# Designing a nanobody against a strand and helix of acylphosphatase

A valine in a β-strand, with its backbone open to a partner and a helix running alongside, marks the centre of this site on acylphosphatase from Tremellales. The binder is a nanobody (VHH) of 115 residues. All structures here are predicted, and the outcomes are computed from them rather than measured.

Target sequence: MRSTICKMAQDIIQFKVSGAVQGVNFRYHTQKEAQKLGLRGHCYNHSDSSVQGVAAGSSEKVEQFRKWLEKGPSSAEVHNVELIKELRNASEADVEKAVGTSSGFEVRR

Starting nanobody: QLQLVESGGGLVQAGGSMRLSCAASRNISKMTIGWHRQAPGKQRELVAKISGKLTTYADSVKGRFTISRDNTKNTVYLQMNSLKVEDTAVYYCAASRTGSSPDYWGQGTQVTVSS

Folding the sequences together gives this model.
Amino acid sequence: MRSTICKMAQDIIQFKVSGAVQGVNFRYHTQKEAQKLGLRGHCYNHSDSSVQGVAAGSSEKVEQFRKWLEKGPSSAEVHNVELIKELRNASEADVEKAVGTSSGFEVRR
Amino acid sequence: QLQLVESGGGLVQAGGSMRLSCAASRNISKMTIGWHRQAPGKQRELVAKISGKLTTYADSVKGRFTISRDNTKNTVYLQMNSLKVEDTAVYYCAASRTGSSPDYWGQGTQVTVSS
């Protein structure tokens, strides 16, 4: 990789997906989609029956991921996607704070 | 031309709940719909918006307010719970075709929260 290549912008979202989304492999499918898009982050089941998480990557890929979350896998029924937080053109420090040292996308809990 | 009509405002005691409705004159399922509010002497601020199934909220209302949409009725709702005196304002419904600045505004509905 040549050092003269333009710096790629990173976007970060913190998301909450509500609906019939627990117990239907939603987290697994979310991980697979995030991995396909090259995103870092994680997702987990929350006690309020939502699936929540954080994703970071290029603006284009984060946008594609957001649109996927509105639909989800066929086994789920997505009612709502809340963007709890969104940071565009994040610094590397902001990305590291949001997703830690993880190089991929994890399912937690 | 799209027309937006707000309803549901009024007087409510602090800690109470209220639901606002925004009825659209035609289909709004492809638009971004937002609730804004303006308190006396303050600038109008975004409270909540919905685009498709995607929602966002101002920090001051997170956990207390919920925006939702019923596309069969061309109506967007704002459920307001745990109301505070600071929530007193005129609430406006707004619609955007692109998701950026609103293209259409309703005439507003007054919400007054008494202590």

Residues are numbered sequentially along each chain, without an antibody numbering scheme. The target offers a strand stretch from Val78 to Glu86, including the central Val81, and a helix bearing Glu63, Arg66 and Glu70. The nanobody meets it mainly through CDR2, where Lys53 and Thr55 pair backbone to backbone with the strand, much as in a β-sheet. Framework Lys62 adds a hydrogen bond to the backbone of target Ile84.

Each step makes one or two swaps in the parent, the best design so far, and is judged against it. Swaps are always in the nanobody.

## CDR2 along the target strand

Step 1, Thr55→Phe, underperforms the parent in silico by a wide margin. Thr55 pairs with the backbone of target Val81 and Leu83, while its hydroxyl hydrogen-bonds to target Asn80. With phenylalanine, no reliable complex is predicted. The ring cannot replace the hydroxyl, and its bulk may disturb the pairing.

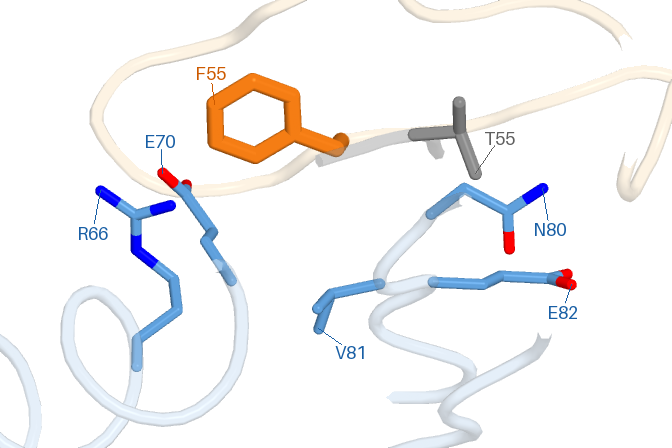
Thr55→Phe near target Asn80, Val81 and Glu82, with the old side chain in gray, the new one in orange and target residues in blue. These views use one predicted model apiece and draw its polar contacts as dashes; only those that persist from model to model count as bonds in the text.

In step 2, Leu54→Phe, predicted affinity decreases sharply. Leu54 rests against target Val81 and Leu83, a small hydrophobic patch, and the variant has no dependable placement. Phenylalanine is also hydrophobic, so the likely difficulty is its larger, rigid shape.

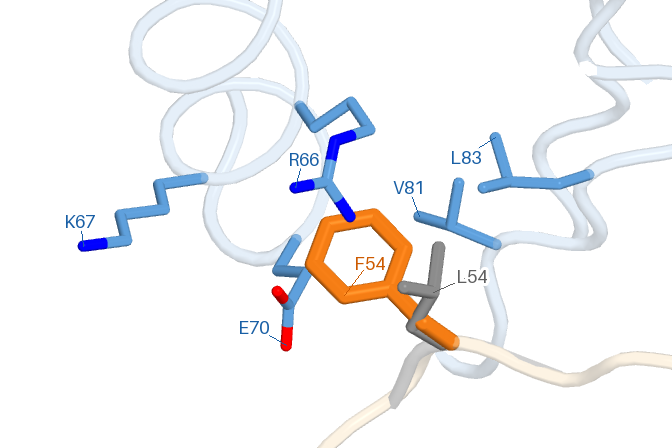
Leu54→Phe laid onto the parent's pose, with target Arg66, Glu70, Val81 and Leu83.

Ser51→Asp, step 3, is predicted to be harmless but brings no gain, so serine stays. Both residues only graze target Glu70 on the helix. The added carboxylate apparently finds no partner from this CDR2 position.

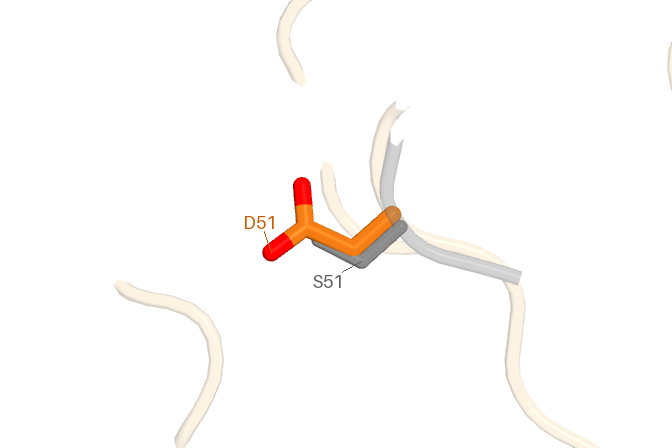
Ser51→Asp, with no target residue close enough to be drawn.

Step 4 makes Gly52→Trp, which is predicted to be very harmful. Gly52 has only a glancing contact with target Glu70, yet the variant loses a well-defined binding mode. Glycine fits tight spaces and permits unusual backbone angles, and the loop may depend on either property.

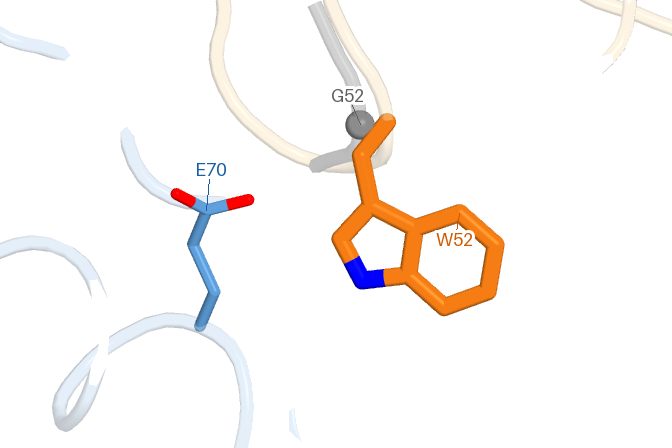
Gly52→Trp beside target Glu70.

Step 5 combines Leu54→His with Tyr57→Asn, and the pair greatly underperforms in silico. In the parent, Leu54 covers target Val81 and Leu83, and Tyr57, further along CDR2, leans on target Glu82. The variant's position on the target is uncertain. Both swaps give up nonpolar surface, but their effects cannot be separated.

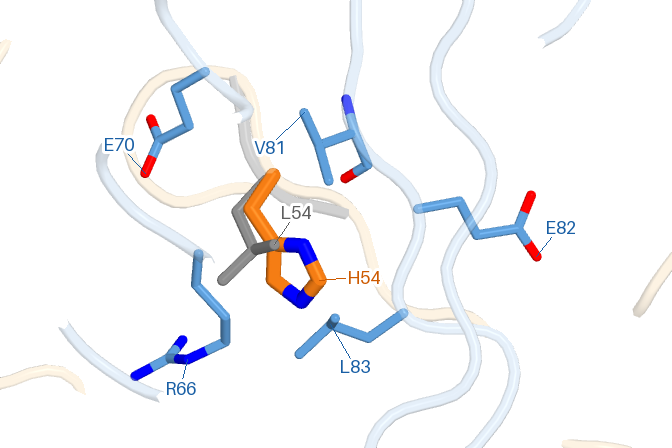
Leu54→His superimposed on the parent's pose, with target Val81, Glu82 and Leu83.

With Leu54→Trp in step 6, predicted affinity decreases steeply. No trustworthy arrangement replaces leucine's contact with target Val81 and Leu83. As with phenylalanine, a plausible reading is that the space between strand and helix cannot take a broad ring while the backbones stay paired.

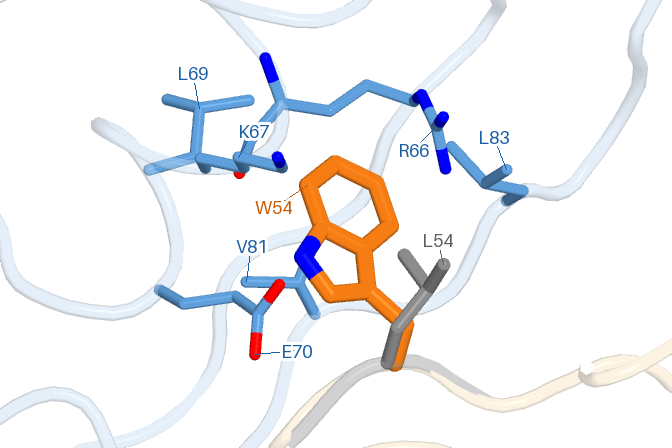
Leu54→Trp laid onto the parent's pose, among target Arg66, Leu69, Glu70, Val81 and Leu83.

Step 7, Lys53→Gly, is predicted to be severely harmful. The Lys53 backbone hydrogen-bonds to target Glu70 and Val81. The residue also lies against target Glu70, Val78 and His79, and its amine reaches the backbone of Val78. Glycine yields no convincing complex, perhaps because it both removes that reach and loosens the loop.

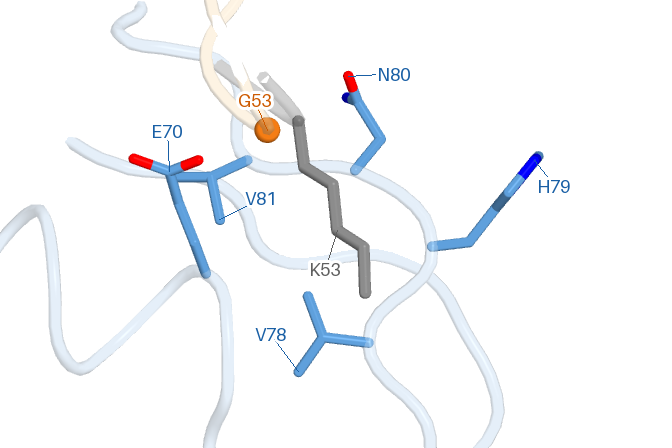
Lys53→Gly overlaid on the parent's pose, with target Glu70 and Val78 through Val81.

Leu54→Tyr, in step 8, underperforms heavily in silico. Where leucine sits on target Val81 and Leu83, tyrosine leaves the nanobody without a reliable fit. Adding a hydroxyl to the ring evidently does not make up for what appears to be excess bulk.

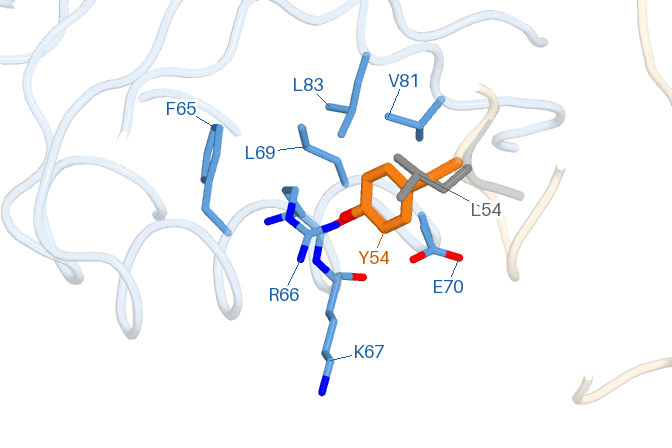
Leu54→Tyr laid onto the parent's pose, near target Phe65, Arg66, Glu70, Val81 and Leu83.

Step 9 pairs Gly52→Pro with Thr56→Ile, and predicted affinity decreases greatly. The parent's Gly52 skims target Glu70 and its Thr56 contacts target Leu83, whereas the variant cannot be placed with any certainty. Proline could force an unsuitable loop shape, or isoleucine could crowd the strand. Neither swap is tested alone.

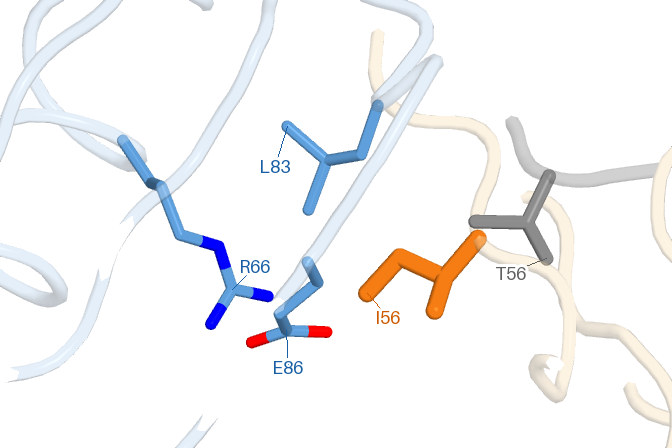
Thr56→Ile with target Arg66, Leu83 and Glu86.

In step 10, Lys53→Thr is predicted to be highly harmful. Lysine extends along target His79 and bonds to the Val78 backbone, while the threonine variant has no settled pose. A short, branched side chain probably cannot span that distance, even with a hydrogen-bond donor of its own.

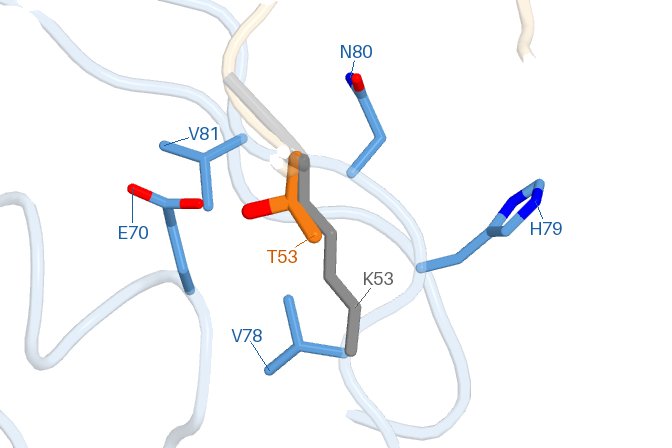
Lys53→Thr superimposed on the parent's pose, with target Glu70, Val78, His79 and Asn80.

## Between the strand and the helix

Step 11, Leu54→Val, outperforms the parent in silico. Valine keeps leucine's contacts with target Val81 and Leu83 and adds one with Glu70, although nanobody Lys53 no longer rests against target Val78. Valine is compact and β-branched, a shape that favors extended backbones, so it may let CDR2 settle closer to the helix. The Val54 design becomes the parent.

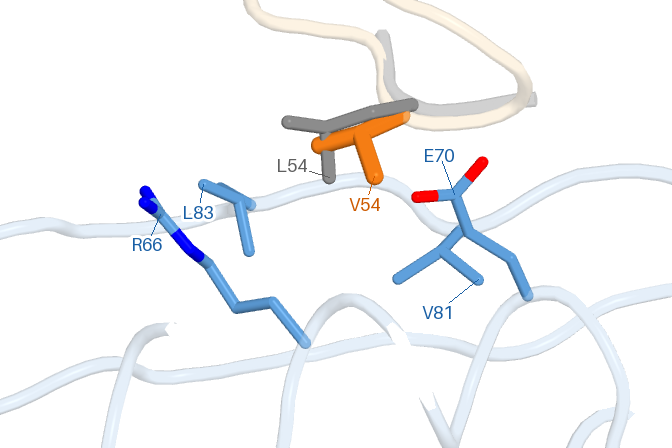
Leu54→Val among target Arg66, Glu70, Val81 and Leu83.

Step 12 brings Ser51→Glu together with Thr56→Ser, and predicted affinity increases. Ser51 hardly reaches the target, whereas Glu51 forms a salt bridge with target Arg66. Position 56 only brushes target Leu83, both in this parent and after the swap. The salt bridge is a reasonable explanation, and glutamate's extra methylene could be why it makes a contact that aspartate missed in step 3. Still, neither swap is isolated, and both are carried forward.

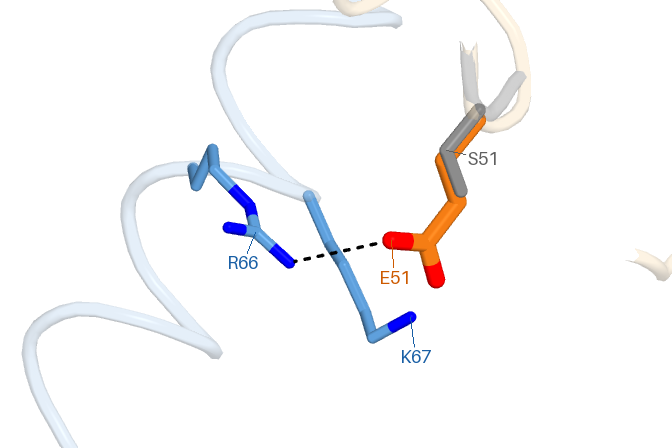
Ser51→Glu with target Arg66 and Lys67.

Glu51→Arg and Lys53→Asn, made together in step 13, are predicted to be strongly harmful. In the parent, Glu51 pairs with target Arg66. Lys53 bonds to the target's Val78 backbone through its side chain, and to Glu70, Asn80 and Val81 through its main chain. The variant gives no credible complex. Arginine may repel Arg66 and asparagine may be too short to reach Val78, but the loss cannot be assigned to either.

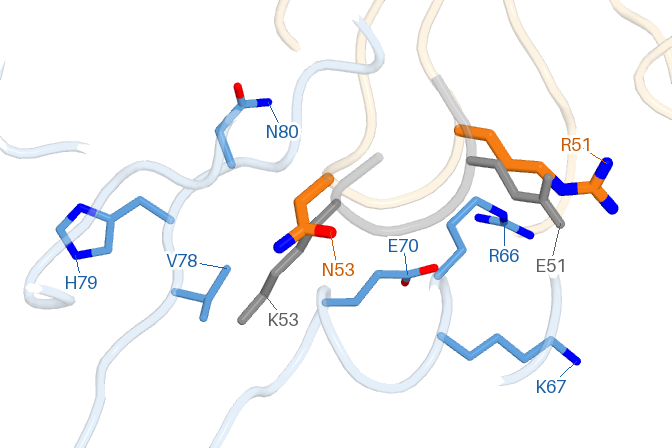
Glu51→Arg and Lys53→Asn with target Arg66, Glu70, Val78 and Asn80.

In step 14, Val54→Thr is predicted to be helpful. Valine by now lies against target Arg66, Glu70, Val81 and Leu83. Threonine has nearly the same shape, with a hydroxyl in place of one methyl. It stays against Arg66, Val81 and Leu83, gains side-chain hydrogen bonds to Arg66 and Glu70, and also bonds to Glu70 through its backbone.

This mixed character seems to suit a spot that is hydrophobic on the strand side and charged on the helix side. Nanobody Glu51 now comes near the like-charged target Glu63, but any penalty appears to be outweighed. Thr54 joins the parent.

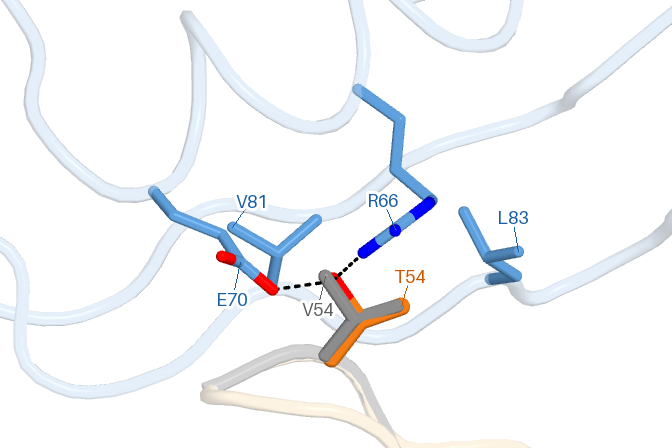
Val54→Thr among target Arg66, Glu70, Val81 and Leu83.

## Polar side chains across the CDR2 face

Step 15, Thr55→Met, underperforms in silico. The backbone pairing with target Val81 and Leu83 survives, but the hydrogen bond to Asn80 gives way to simple packing. The loss is milder than with phenylalanine in step 1. A flexible chain is perhaps easier to accommodate than a ring, though neither supplies threonine's hydroxyl.

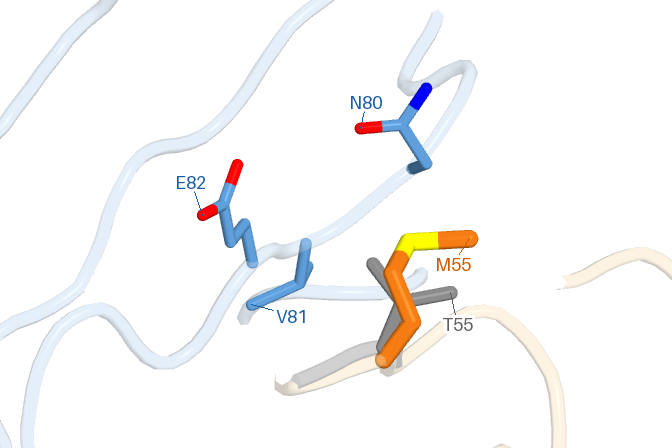
Thr55→Met beside target Asn80, Val81 and Glu82.

After Thr54→Asn in step 16, predicted affinity decreases drastically. Threonine bonds to target Arg66 and Glu70 while touching Val81 and Leu83, and asparagine produces no dependable model of the complex. Polarity alone therefore seems insufficient here. Asparagine lacks the branched aliphatic surface that leucine, valine and threonine can each offer the strand.

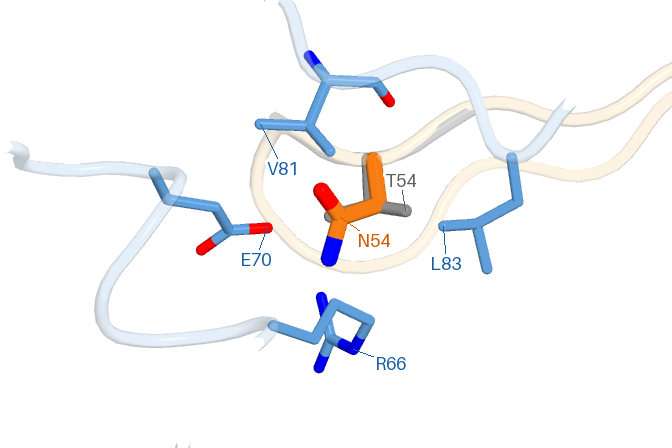
Thr54→Asn overlaid on the parent's pose, with target Arg66, Glu70, Val81 and Leu83.

Step 17 makes Glu51→Tyr, a swap predicted to be very harmful. It removes the negative charge near target Glu63, but also the salt bridge to Arg66, and the binding mode becomes uncertain. This supports a role for the bridge. Since serine is tolerated here in earlier parents, tyrosine's bulk probably contributes as well.

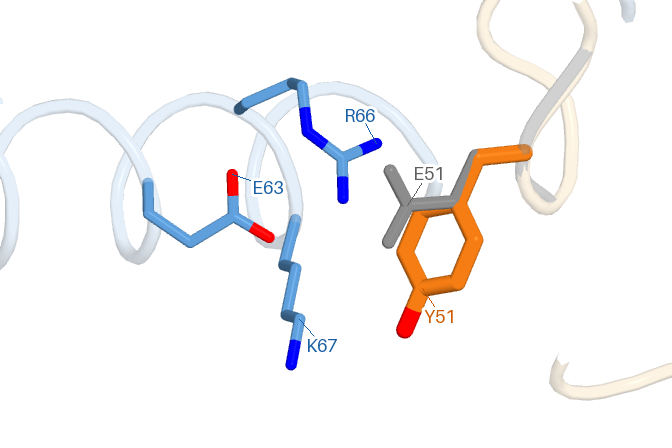
Glu51→Tyr laid onto the parent's pose, with target Glu63, Arg66 and Lys67.

Lys53→Phe, step 18, underperforms the parent in silico by a large amount. Lysine lies against target Glu70 and donates a hydrogen bond to the Val78 backbone, while the variant finds no clear seat. Phenylalanine has size but no side-chain donor. Taken with glycine and threonine, it suggests that this position needs both length and a polar tip.

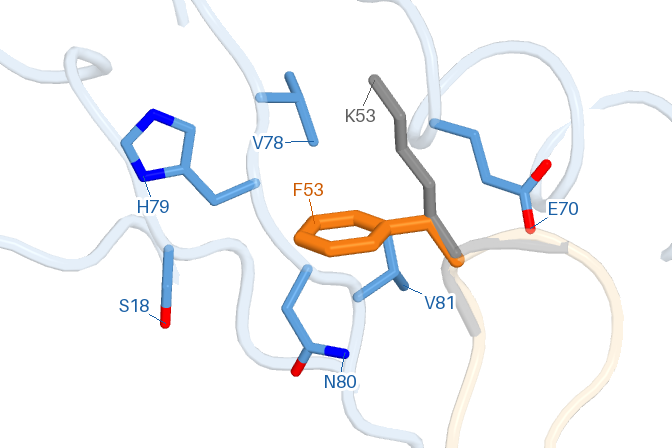
Lys53→Phe superimposed on the parent's pose, near target Ser18, Glu70, Val78, His79 and Asn80.

Step 19, Tyr57→His, leaves predicted affinity essentially unchanged. Tyrosine's packing against target Glu82 is replaced by a hydrogen bond from histidine, and nanobody Thr55 gains a bond to Glu82 too. The new bonds may merely offset the lost packing, since exposed polar groups already bond well to water. The parent keeps Tyr57.

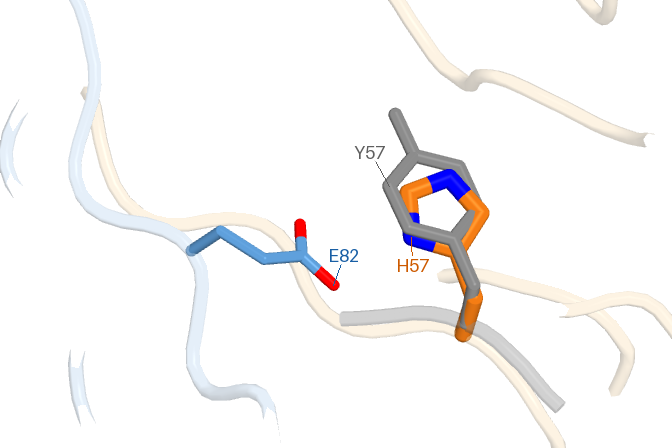
Tyr57→His beside target Glu82.

## The whole interface

The best design is the one reached in step 14. It carries Ser51→Glu, Leu54→Thr (by way of valine) and Thr56→Ser. It far outperforms the starting nanobody in silico, and its interface is predicted with confidence.

Final nanobody: QLQLVESGGGLVQAGGSMRLSCAASRNISKMTIGWHRQAPGKQRELVAKIEGKTTSYADSVKGRFTISRDNTKNTVYLQMNSLKVEDTAVYYCAASRTGSSPDYWGQGTQVTVSS

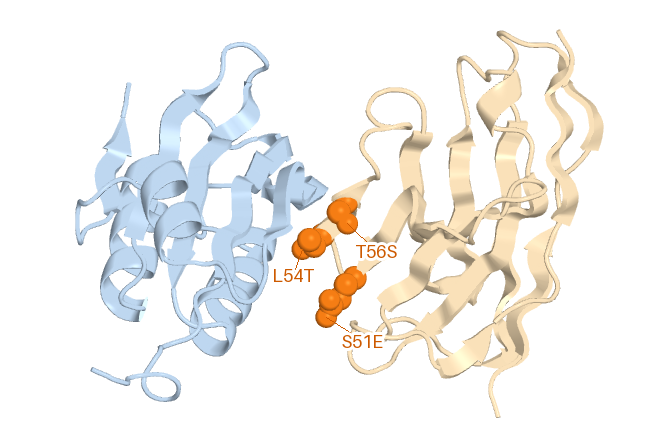
The final complex, with the target in pale blue, the nanobody in pale orange and the side chains that differ from the start as orange spheres.

The predictions favor a binder that pairs its CDR2 backbone with target Val81 and Leu83 while reaching across to Arg66 and Glu70 on the helix. Nanobody positions 53 to 55 carry this interface. Position 53 does best with lysine, whose long chain delivers an amine to the target's Val78 backbone. Position 54 prefers a small β-branched residue, above all threonine, which touches the hydrophobic patch and bonds to the helix. Position 55 favors threonine, with its hydroxyl directed at target Asn80.

Around this core, the predictions favor glutamate at 51, facing target Arg66, in combination with serine at 56. Glycine is best kept at 52, and position 57 accepts tyrosine or histidine against target Glu82. They argue against aromatic rings anywhere from 51 to 55, shorter replacements for Lys53, and a polar residue at 54 that gives up the aliphatic contact with the strand.